# Reading an Antibody Interface on a TonB C-Terminal Domain

Our target is a TonB C-terminal domain-containing protein from the Bacteria candidate phyla, and the binder is an antibody Fv. Residues are numbered sequentially along each chain shown.

Target sequence: MIRRALAVLCLTALVAPCAAQDEVIRLPPIEVRAPYPLVPAQYRDTPLPPYPSAAREQRVEGLVLLDVDVRADGSVGDVRLKRTSGSPELDDAALQTVKRWTFLPAKRGPRAVESWVEVPVKFSLSAR

Starting antibody, heavy and light chains: VH: EVQLVESGGGLVQPGGSLRLSCAASGFTISDYSMHWVRQAPGKGLEWVASINPDEDATSYADSVKGRFTISADTSKNTAYLQMNSLRAEDTAVYYCARLSGGGEFDGAFDYWGQGTLVTVSS VL: DIQMTQSPSSLSASVGDRVTITCRASQSVYQFLAWYQQKPGKAPKLLIYSVNKLQSGVPSRFSGSRSGTDFTLTISSLQPEDFATYYCQQSLDNVFTFGQGTKVEIK

Co-folded model of the target and the binder:
Amino acid sequence: MIRRALAVLCLTALVAPCAAQDEVIRLPPIEVRAPYPLVPAQYRDTPLPPYPSAAREQRVEGLVLLDVDVRADGSVGDVRLKRTSGSPELDDAALQTVKRWTFLPAKRGPRAVESWVEVPVKFSLSAR
Amino acid sequence: EVQLVESGGGLVQPGGSLRLSCAASGFTISDYSMHWVRQAPGKGLEWVASINPDEDATSYADSVKGRFTISADTSKNTAYLQMNSLRAEDTAVYYCARLSGGGEFDGAFDYWGQGTLVTVSS
Amino acid sequence: DIQMTQSPSSLSASVGDRVTITCRASQSVYQFLAWYQQKPGKAPKLLIYSVNKLQSGVPSRFSGSRSGTDFTLTISSLQPEDFATYYCQQSLDNVFTFGQGTKVEIK
Repeated sequence: MIRRALAVLCLTALVAPCAAQDEVIRLPPIEVRAPYPLVPAQYRDTPLPPYPSAAREQRVEGLVLLDVDVRADGSVGDVRLKRTSGSPELDDAALQTVKRWTFLPAKRGPRAVESWVEVPVKFSLSAR
Repeated sequence: EVQLVESGGGLVQPGGSLRLSCAASGFTISDYSMHWVRQAPGKGLEWVASINPDEDATSYADSVKGRFTISADTSKNTAYLQMNSLRAEDTAVYYCARLSGGGEFDGAFDYWGQGTLVTVSS
Repeated sequence: DIQMTQSPSSLSASVGDRVTITCRASQSVYQFLAWYQQKPGKAPKLLIYSVNKLQSGVPSRFSGSRSGTDFTLTISSLQPEDFATYYCQQSLDNVFTFGQGTKVEIK
């Protein structure tokens, strides 16, 4: 899980329309209010990928870094490889497993929103 | 009940050797990575070595590479730390610890032994 | 090598106070961060793993958080039994670096 991947969907309200340009009427200032802050998505059901047999036998280790689309319902949409481990086998194992994960979605106030999160997947033989 | 019991510490002269043991009960060590973590008197914690007996995979801190060897005897459910060419700076309490298995982020030492003191002094 | 720097080195607080301990990583360690409590003469005890997950049996007054490479352990209402030294530890690589520790003294 990488908090740096969480999108901040902070929209400022535009200045409200003023009177017609040719006949300008001085209106009171428009107060711009910040949107609800984004509460980031959180892991929910995130089982580890199985260690690929070929990588295990060749003693290949690494870190796969993914960008994960967390939908408003907490399901995973798109999953993109952000940084390869250097091993296609490890990368693919991480990609396939993370597609089946579930998250608590990001929220703005009461509303769940889609967001992208950065997800590290570590493969280590000496530490499991 | 998970338990880890270290033994084999003592007083040794610089250049000497000691072998520490970590007897595990309540779990099978081949299912986990086993680690040694040391603490010099009045100082903080320093990781020393790890072994995953199932993968026969080891790693070592730079400060001990070439001098220390971690091993496991799964038939005795025991991990070992062979310490050679000991130096004064190796003086510490040596803890055996189990690395938790499980989810993506479970790289933490959930059970520790009581520690065994190694004193390297002339 | 990944370095873990804790602050403060020590602090004094009263029972009931909110206590905050900070650990900074020299590079991103993502969620591979744990907190331990150690009382004098005892082995360390795992409090929190994966930044913010409480180990079984740990009171809910303990919590953890992350902002970038800064990690925080919070004790919401300090109790007499919380007098101890606290360590952070990264587990991103196979080196498992600890912070230097923070001693919490109760006044």

The structures are computed models, and each verdict on binding comes from a predicted score for the interface, not from a measurement.

## The heavy-chain CDR3 edge and the target's Leu48

The first candidate carries two mutations to the starting design, our first parent: heavy-chain glutamate 104 to lysine, in CDR3, and light-chain valine 95 to leucine, in CDR3. It is predicted to bind more tightly than the parent, so it becomes the new parent. Glu104 brushes the target's Tyr43, Thr46, Leu48 and Trp101, while Lys104 only grazes Leu48. Light-chain residue 95 has no steady target contact before or after. Elsewhere, heavy-chain Ser59 gains a hydrogen bond to the target's Ser126. The mutation at 104 reverses a charge, but the contacts don't show why that should help, and the two mutations aren't separated.

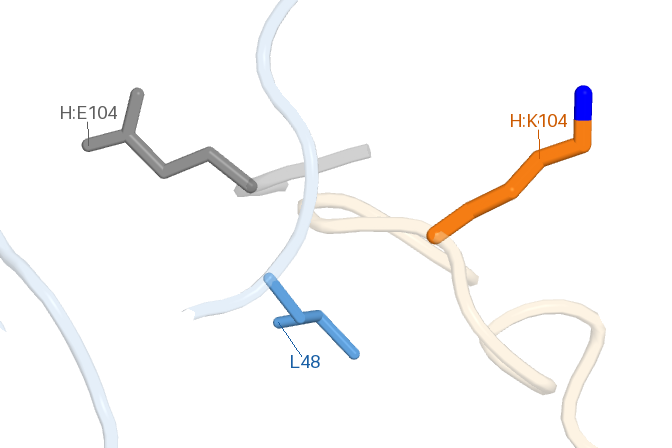
Close-up of heavy-chain glutamate 104 to lysine, with the old binder laid onto the new pose: old side chain gray, new one orange, and the target's Leu48 blue. Here and below, any dashes link polar atoms that lie close in one sampled model; the text goes by what most predictions agree on, which may be fewer bonds.

The next candidate has three heavy-chain mutations: aspartate 56 to serine in CDR2, and glycine 101 to tyrosine and lysine 104 to isoleucine in CDR3. Together they are predicted to be very harmful, and the parent stays. In the parent, Asp56 makes a hydrogen bond through its backbone to the target's Arg59, Gly101 brushes Arg128, and Lys104 grazes Leu48. The variant's placement on the target can't be trusted, so we can't read its new contacts. Tyrosine is far larger than glycine, and crowding near Arg128 is one possible reason, but any of the three could be at fault.

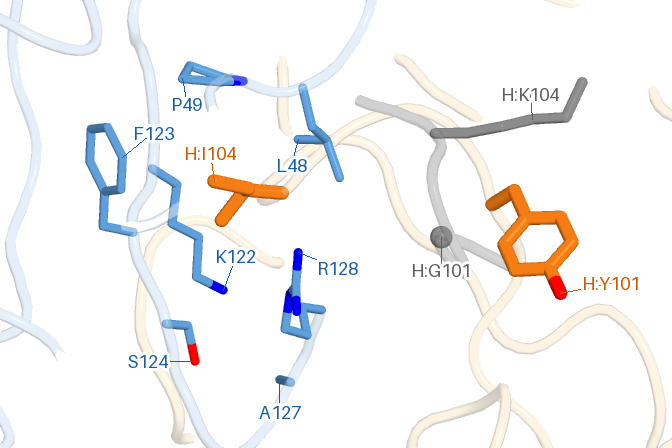
Close-up of heavy-chain lysine 104 to isoleucine and glycine 101 to tyrosine, with the variant laid onto the earlier design's pose near the target's Leu48, Pro49, Lys122, Phe123, Ser124, Ala127 and Arg128.

## Light-chain CDR1 and CDR2 along Tyr43 and Pro120

Now we turn to the light chain: phenylalanine 32 to methionine in CDR1, and lysine 53 to asparagine in CDR2. This candidate is predicted to bind more tightly, and it takes over as the parent. Met32 keeps Phe32's packing against the target's Pro120 and Lys122. At 53 the change is clearer: Lys53 merely brushes Tyr43, whereas Asn53 uses its side chain to hydrogen-bond to Tyr43's backbone. Heavy-chain Phe105 also gains packing on Thr46 and Val119 and a backbone-to-backbone hydrogen bond with Thr46. Against that, light-chain Tyr30 loses packing on Leu63, and Asn94 loses a hydrogen bond to Glu61. The new bond from Asn53 plausibly contributes, though the pair was tested together.

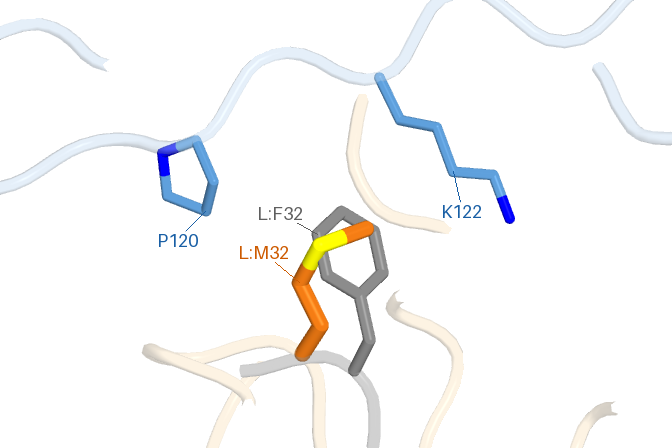
Close-up of light-chain phenylalanine 32 to methionine, with the target's Pro120 and Lys122.

The following candidate combines heavy-chain isoleucine 51 to phenylalanine in CDR2, heavy-chain glycine 103 to aspartate in CDR3, and light-chain serine 50 to leucine in CDR2. It is predicted to bind far more weakly, and the parent is kept. Before the change, heavy-chain Ile51 touches Ser126 lightly, Gly103 skims Thr46, Pro47 and Leu48, and light-chain Ser50 packs against Tyr43. Afterwards the model offers no dependable arrangement of the complex. Perhaps position 103 has little room for any side chain, but the trio doesn't isolate it.

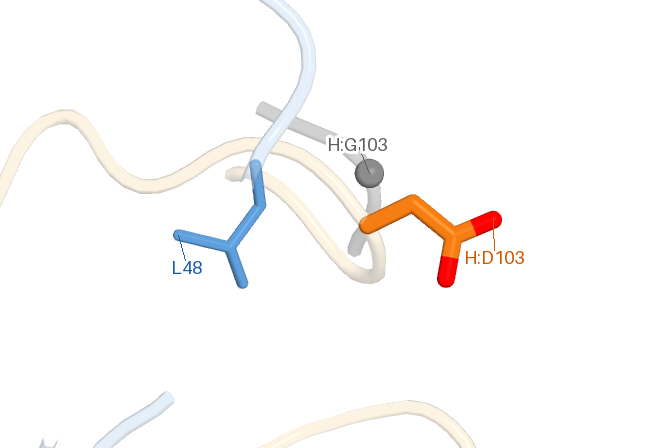
Close-up of heavy-chain glycine 103 to aspartate, with the variant laid onto the earlier design's pose beside the target's Leu48.

Three more mutations come next: heavy-chain serine 33 to alanine in CDR1, and light-chain serine 50 to valine and asparagine 52 to valine in CDR2. As a set they are predicted to be helpful, and this candidate is now the parent. Ala33 still packs on the target's Ala127, and Val50 still packs on Tyr43. Val52 trades packing on Gln42 for packing on Pro40, while its backbone hydrogen bond to Gln42 survives. Light-chain Tyr30 gains packing on Leu63 and Arg83, and Gln31 gains packing on Glu118. Heavy-chain Phe105 gives up its contacts with Tyr43 and Thr46. All three mutations swap a polar side chain for a small nonpolar one, which may suit the nonpolar surfaces of Ala127 and Pro40.

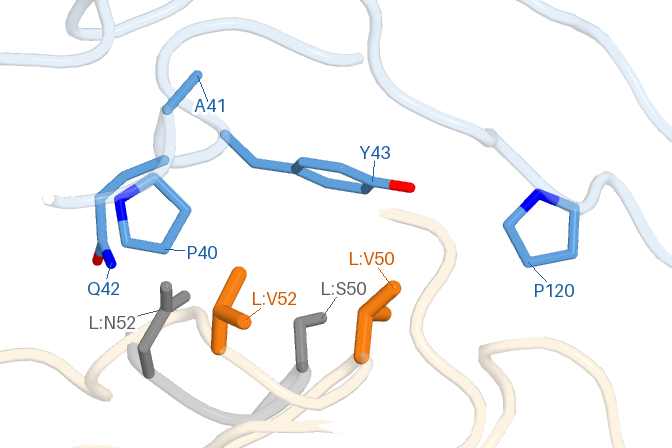
Close-up of light-chain asparagine 52 to valine and serine 50 to valine, with the target's Pro40, Ala41, Gln42, Tyr43 and Pro120.

## Heavy-chain CDR2, light-chain Tyr30 and the Lys122 strand

Here heavy-chain asparagine 52 in CDR2 becomes tryptophan, and light-chain tyrosine 30 in CDR1 becomes alanine. The candidate is predicted to bind far more weakly, so the parent stands. Asn52's side chain hydrogen-bonds to the backbone of the target's Leu125 and Arg128 and packs on Ser126. Tyr30 packs on Leu63, Leu65 and Arg83, and also hydrogen-bonds to Arg83. With the variant, no pose is reliable enough to show what replaces these contacts. Alanine has no aromatic ring to cover that patch, a likely part of the loss, but tryptophan arrives at the same time.

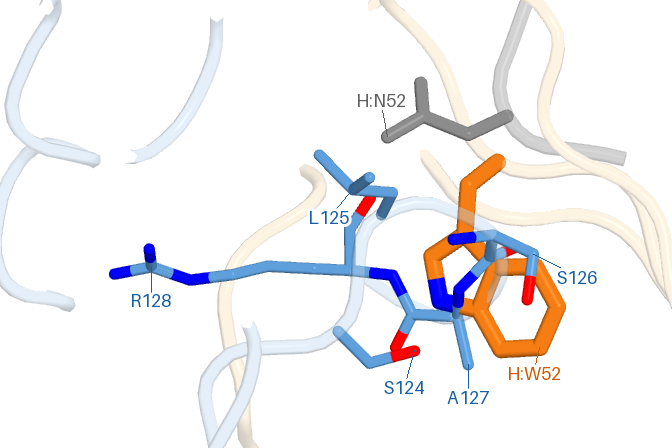
Close-up of heavy-chain asparagine 52 to tryptophan, with the variant laid onto the earlier design's pose near the target's Ser124, Leu125, Ser126, Ala127 and Arg128.

Next are heavy-chain threonine 58 to glutamate in CDR2 and light-chain aspartate 93 to tyrosine in CDR3. Together they are predicted to be harmless, with binding about the same, and the parent is retained. Residue 58 brushes Ser126 either way. Residue 93 bonds to Lys122 through its backbone, and that bond persists with tyrosine, which may be why so large a side-chain change costs so little. Around it, heavy-chain Asp106 gains a hydrogen bond to Lys122's backbone, light-chain Gln31 gains one to Glu118, and light-chain Asn94 exchanges one to Lys122 for one to Glu61.

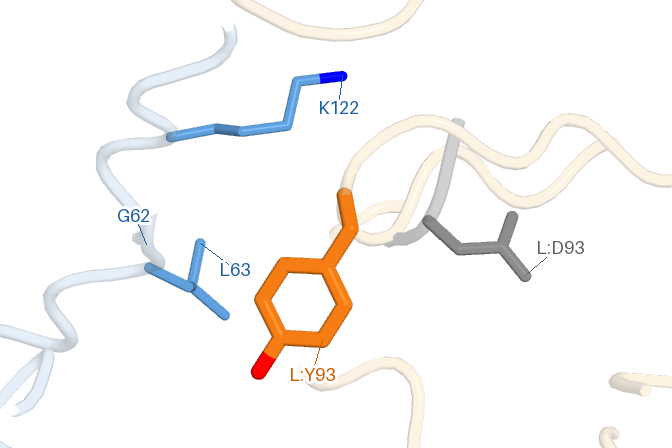
Close-up of light-chain aspartate 93 to tyrosine, with the target's Gly62, Leu63 and Lys122.

## The Gln42–Tyr43 strand and its surroundings

This candidate pairs heavy-chain glycine 103 to proline, in CDR3, with light-chain asparagine 53 to tyrosine, in CDR2. It is predicted to be much the weaker binder, and the parent doesn't change. Pro103 does pack on Thr46, where glycine only skims the surface. But Tyr53 loses both the hydrogen bond to Tyr43's backbone and the packing on Tyr43, and rests on Gln42 instead. Its neighbors suffer too: Val52 loses Pro40 and its backbone bond to Gln42, and Leu54 loses its own backbone bond to Gln42. The bulk of tyrosine may be disturbing this loop, though proline could share the blame.

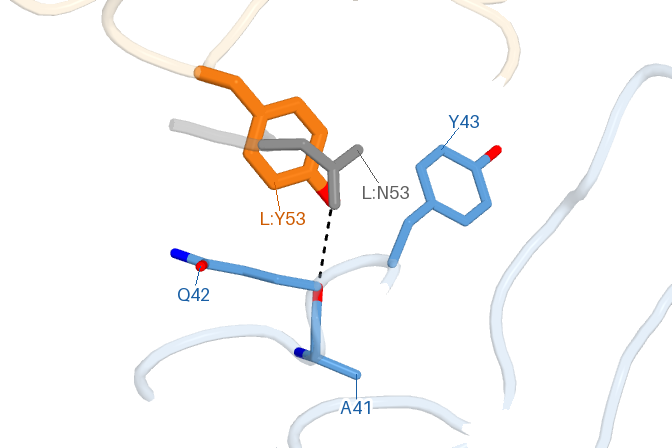
Close-up of light-chain asparagine 53 to tyrosine, with the target's Ala41, Gln42 and Tyr43.

Three mutations follow: heavy-chain alanine 33 to phenylalanine in CDR1, heavy-chain lysine 104 to threonine in CDR3, and light-chain tyrosine 30 to arginine in CDR1. The predicted effect is severe harm, and the parent remains. In the parent, Ala33 packs on Ala127, Lys104 lightly touches Arg44, Thr46, Pro47 and Leu48, and Tyr30 covers Leu63, Leu65 and Arg83. The variant has no trustworthy pose. Arginine lacks tyrosine's ring and brings a positive charge toward the target's Arg83, a plausible problem that this trio can't prove.

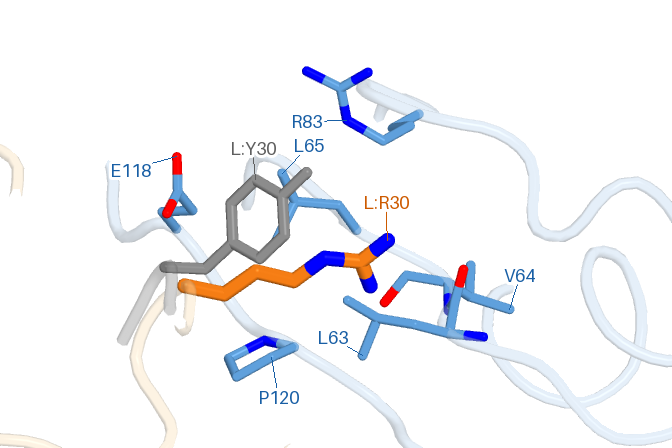
Close-up of light-chain tyrosine 30 to arginine, with the variant laid onto the earlier design's pose near the target's Leu63, Val64, Leu65, Arg83, Glu118 and Pro120.

Consider now heavy-chain lysine 104 to alanine and phenylalanine 105 to serine, both in CDR3, with light-chain tyrosine 49 to isoleucine in the framework. Binding is predicted to be far weaker, and the parent holds its place. Ala104 actually gains contacts, packing on Tyr43 and forming a backbone-to-backbone hydrogen bond with Thr46. Phe105, however, packs on Leu48, Val121 and Lys122, and Ser105 has no steady contact at all. Ile49 likewise loses Tyr49's packing on Tyr43. Light-chain Tyr30 and Val52 lose contacts as well. Serine is probably too small and polar to replace the phenylalanine, but the loss can't be assigned to it alone.

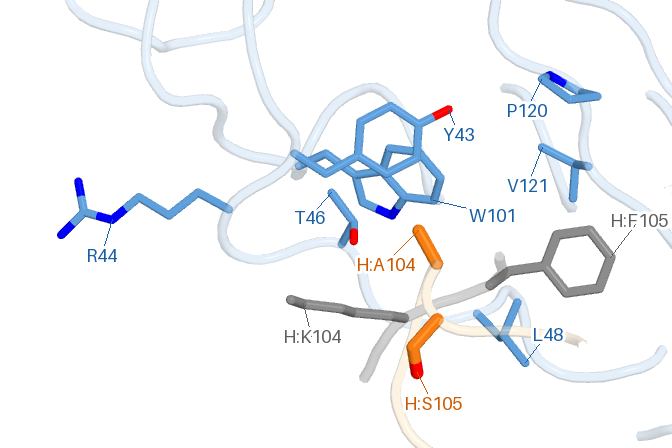
Close-up of heavy-chain lysine 104 to alanine and phenylalanine 105 to serine, with the target's Tyr43, Arg44, Thr46, Leu48, Trp101, Pro120 and Val121.

The next candidate changes two light-chain residues: glutamine 31 to isoleucine in CDR1 and asparagine 53 to tyrosine in CDR2. It is predicted to bind far more weakly, and the parent is unchanged. Ile31 keeps packing on Glu118 and Pro120 and adds Leu65. Tyr53 again gives up the Tyr43 contacts, now just brushing Ala41, Val117 and Glu118. Val50 loses Tyr43, Val52 loses Pro40, and heavy-chain Ala57 loses Leu125, while heavy-chain Gly103 gains a backbone-to-backbone hydrogen bond with Thr46. Losing Asn53's bond is a reasonable suspect, since Ile31's own contacts hold up.

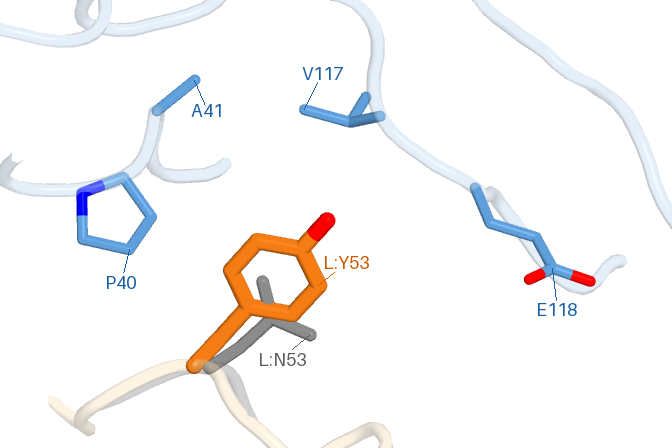
Close-up of light-chain asparagine 53 to tyrosine, with the old binder laid onto the new pose near the target's Pro40, Ala41, Val117 and Glu118.

## Both chains around Ser126 and Arg83

In this candidate, heavy-chain serine 50 becomes leucine and asparagine 52 becomes isoleucine, both in CDR2, while light-chain tyrosine 30 in CDR1 becomes aspartate. The combination is predicted to be highly harmful, and the parent stays in place. Ser50 only brushes Ser126, but Asn52 and Tyr30 hold the substantial contacts described earlier. Again the modelled complex is too uncertain to read. Isoleucine's side chain can't hydrogen-bond as asparagine's does, and aspartate offers no ring, so either could plausibly hurt.

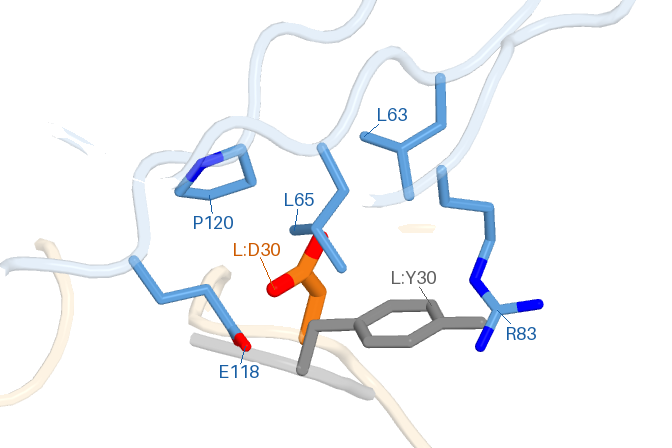
Close-up of light-chain tyrosine 30 to aspartate, with the variant laid onto the earlier design's pose near the target's Leu63, Leu65, Arg83, Glu118 and Pro120.

Heavy-chain serine 59 to histidine, in CDR2, now joins light-chain tyrosine 30 to phenylalanine, in CDR1. The pair is predicted to be harmless: binding is about the same, and the parent is kept. His59 packs on Ser126 instead of hydrogen-bonding to it. Phe30 keeps the packing on Leu63, Leu65 and Arg83 but loses the hydrogen bond to Arg83. Heavy-chain Phe105 gains packing on Tyr43, and light-chain Asn94 gains a hydrogen bond to Ser126. This suggests that the ring at position 30 matters more than its hydroxyl.

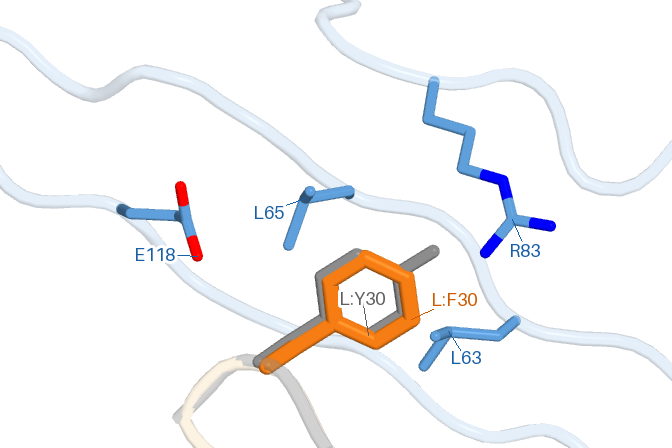
Close-up of light-chain tyrosine 30 to phenylalanine, with the target's Leu63, Leu65, Arg83 and Glu118.

## Light-chain CDR2 and framework, with heavy-chain CDR3

We return to heavy-chain lysine 104 in CDR3, now to leucine, alongside light-chain valine 50 to tyrosine and valine 52 to phenylalanine in CDR2. The candidate is predicted to bind far more weakly, leaving the parent as it was. Leu104 still grazes Thr46, Pro47 and Leu48, and Tyr50 still packs on Tyr43. Phe52 moves its packing from Pro40 to Gln42 and loses the backbone bond there. Light-chain Tyr30 exchanges Leu63 and Arg83 for Glu118 and Pro120, and Gln31 exchanges packing on Glu118 for a hydrogen bond to Tyr43. The larger rings may push the light chain out of its preferred position.

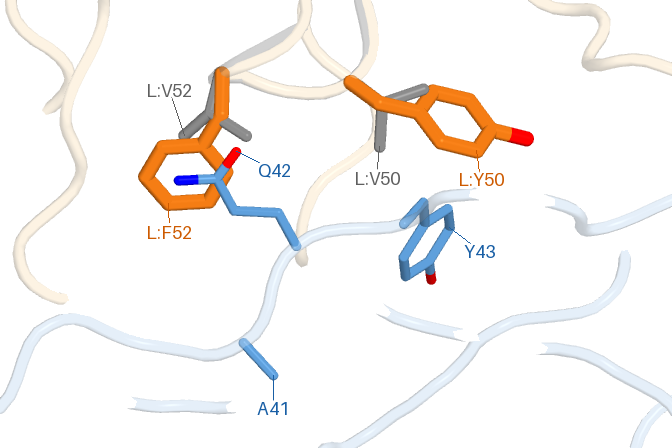
Close-up of light-chain valine 52 to phenylalanine and valine 50 to tyrosine, with the old binder laid onto the new pose near the target's Ala41, Gln42 and Tyr43.

Another pair: heavy-chain phenylalanine 105 to aspartate in CDR3, and light-chain valine 52 to tyrosine in CDR2. It is predicted to bind more weakly, and the parent survives. Asp105 makes no steady contact, abandoning Leu48, Val121 and Lys122. Tyr52 packs on Pro40 and Gln42 but lacks the backbone bond to Gln42. Light-chain Tyr30 and Gln31 make the same exchanges as in the previous candidate. A charged aspartate is a poor substitute for a greasy ring, a likely but unisolated cause.

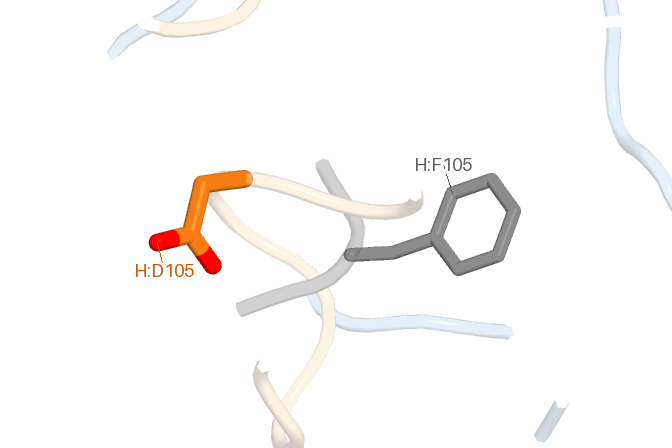
Close-up of heavy-chain phenylalanine 105 to aspartate, with the old binder laid onto the new pose and no target residue close enough to be drawn.

Two light-chain mutations come now: tyrosine 49 to lysine in the framework and serine 91 to alanine in CDR3. They are predicted to be strongly harmful together, and the parent is not replaced. Lys49 loses the packing on Tyr43. Ala91 keeps the hydrogen bond to Lys122, which comes from its backbone. Tyr30 again leaves Leu63 and Arg83, this time losing its hydrogen bond to Arg83 too, and picks up Glu118 and Pro120, while Gln31 gains a hydrogen bond to Tyr43. The contacts point toward the lost ring at 49 more than toward position 91.

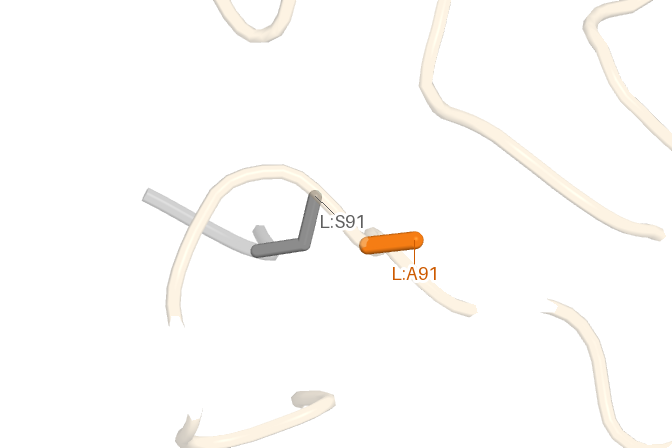
Close-up of light-chain serine 91 to alanine, with no target residue close enough to be drawn.

## The overall best and what this target wants

The overall best is the parent we have carried since the heavy-chain Ala33, light-chain Val50 and Val52 candidate. It also keeps heavy-chain Lys104 and light-chain Met32, Asn53 and Leu95, and is predicted to bind far more tightly than the starting design.

Final antibody, heavy and light chains: VH: EVQLVESGGGLVQPGGSLRLSCAASGFTISDYAMHWVRQAPGKGLEWVASINPDEDATSYADSVKGRFTISADTSKNTAYLQMNSLRAEDTAVYYCARLSGGGKFDGAFDYWGQGTLVTVSS VL: DIQMTQSPSSLSASVGDRVTITCRASQSVYQMLAWYQQKPGKAPKLLIYVVVNLQSGVPSRFSGSRSGTDFTLTISSLQPEDFATYYCQQSLDNLFTFGQGTKVEIK

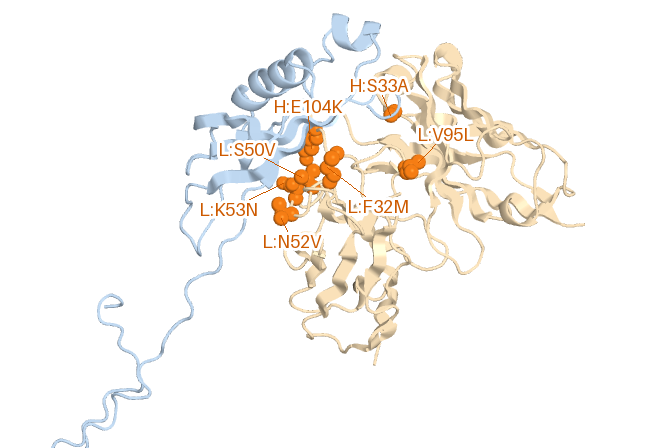
The whole final complex, target pale blue and binder pale orange, with the side chains that differ from the start as orange spheres.

On the light chain, the predictions favor an aromatic residue at 30, over the target's Leu63, Leu65 and Arg83. Phenylalanine is tolerated there, while alanine, arginine and aspartate all appear in much weaker candidates. They also favor Tyr49 against Tyr43, asparagine at 53 for Tyr43's backbone, and small valines at 50 and 52. Avoid tyrosine at 53, and be wary of large rings at 52. Positions 91 and 93 reach Lys122 through their backbones, so their side chains look freer to vary, with firmer support at 93.

On the heavy chain, keep Asn52 for the backbone of Leu125 and Arg128, a small residue at 33 beside Ala127, and a large nonpolar ring at 105 against Leu48, Val121 and Lys122. Glu55 forms a salt bridge with the target's Arg56; it was never varied, but its charge makes sense there. Glycine at 103 and lysine at 104 are the safer choices, though the contacts explain lysine poorly. Since every candidate combines mutations, treat these as leanings of the predictions, not as proven rules for single residues.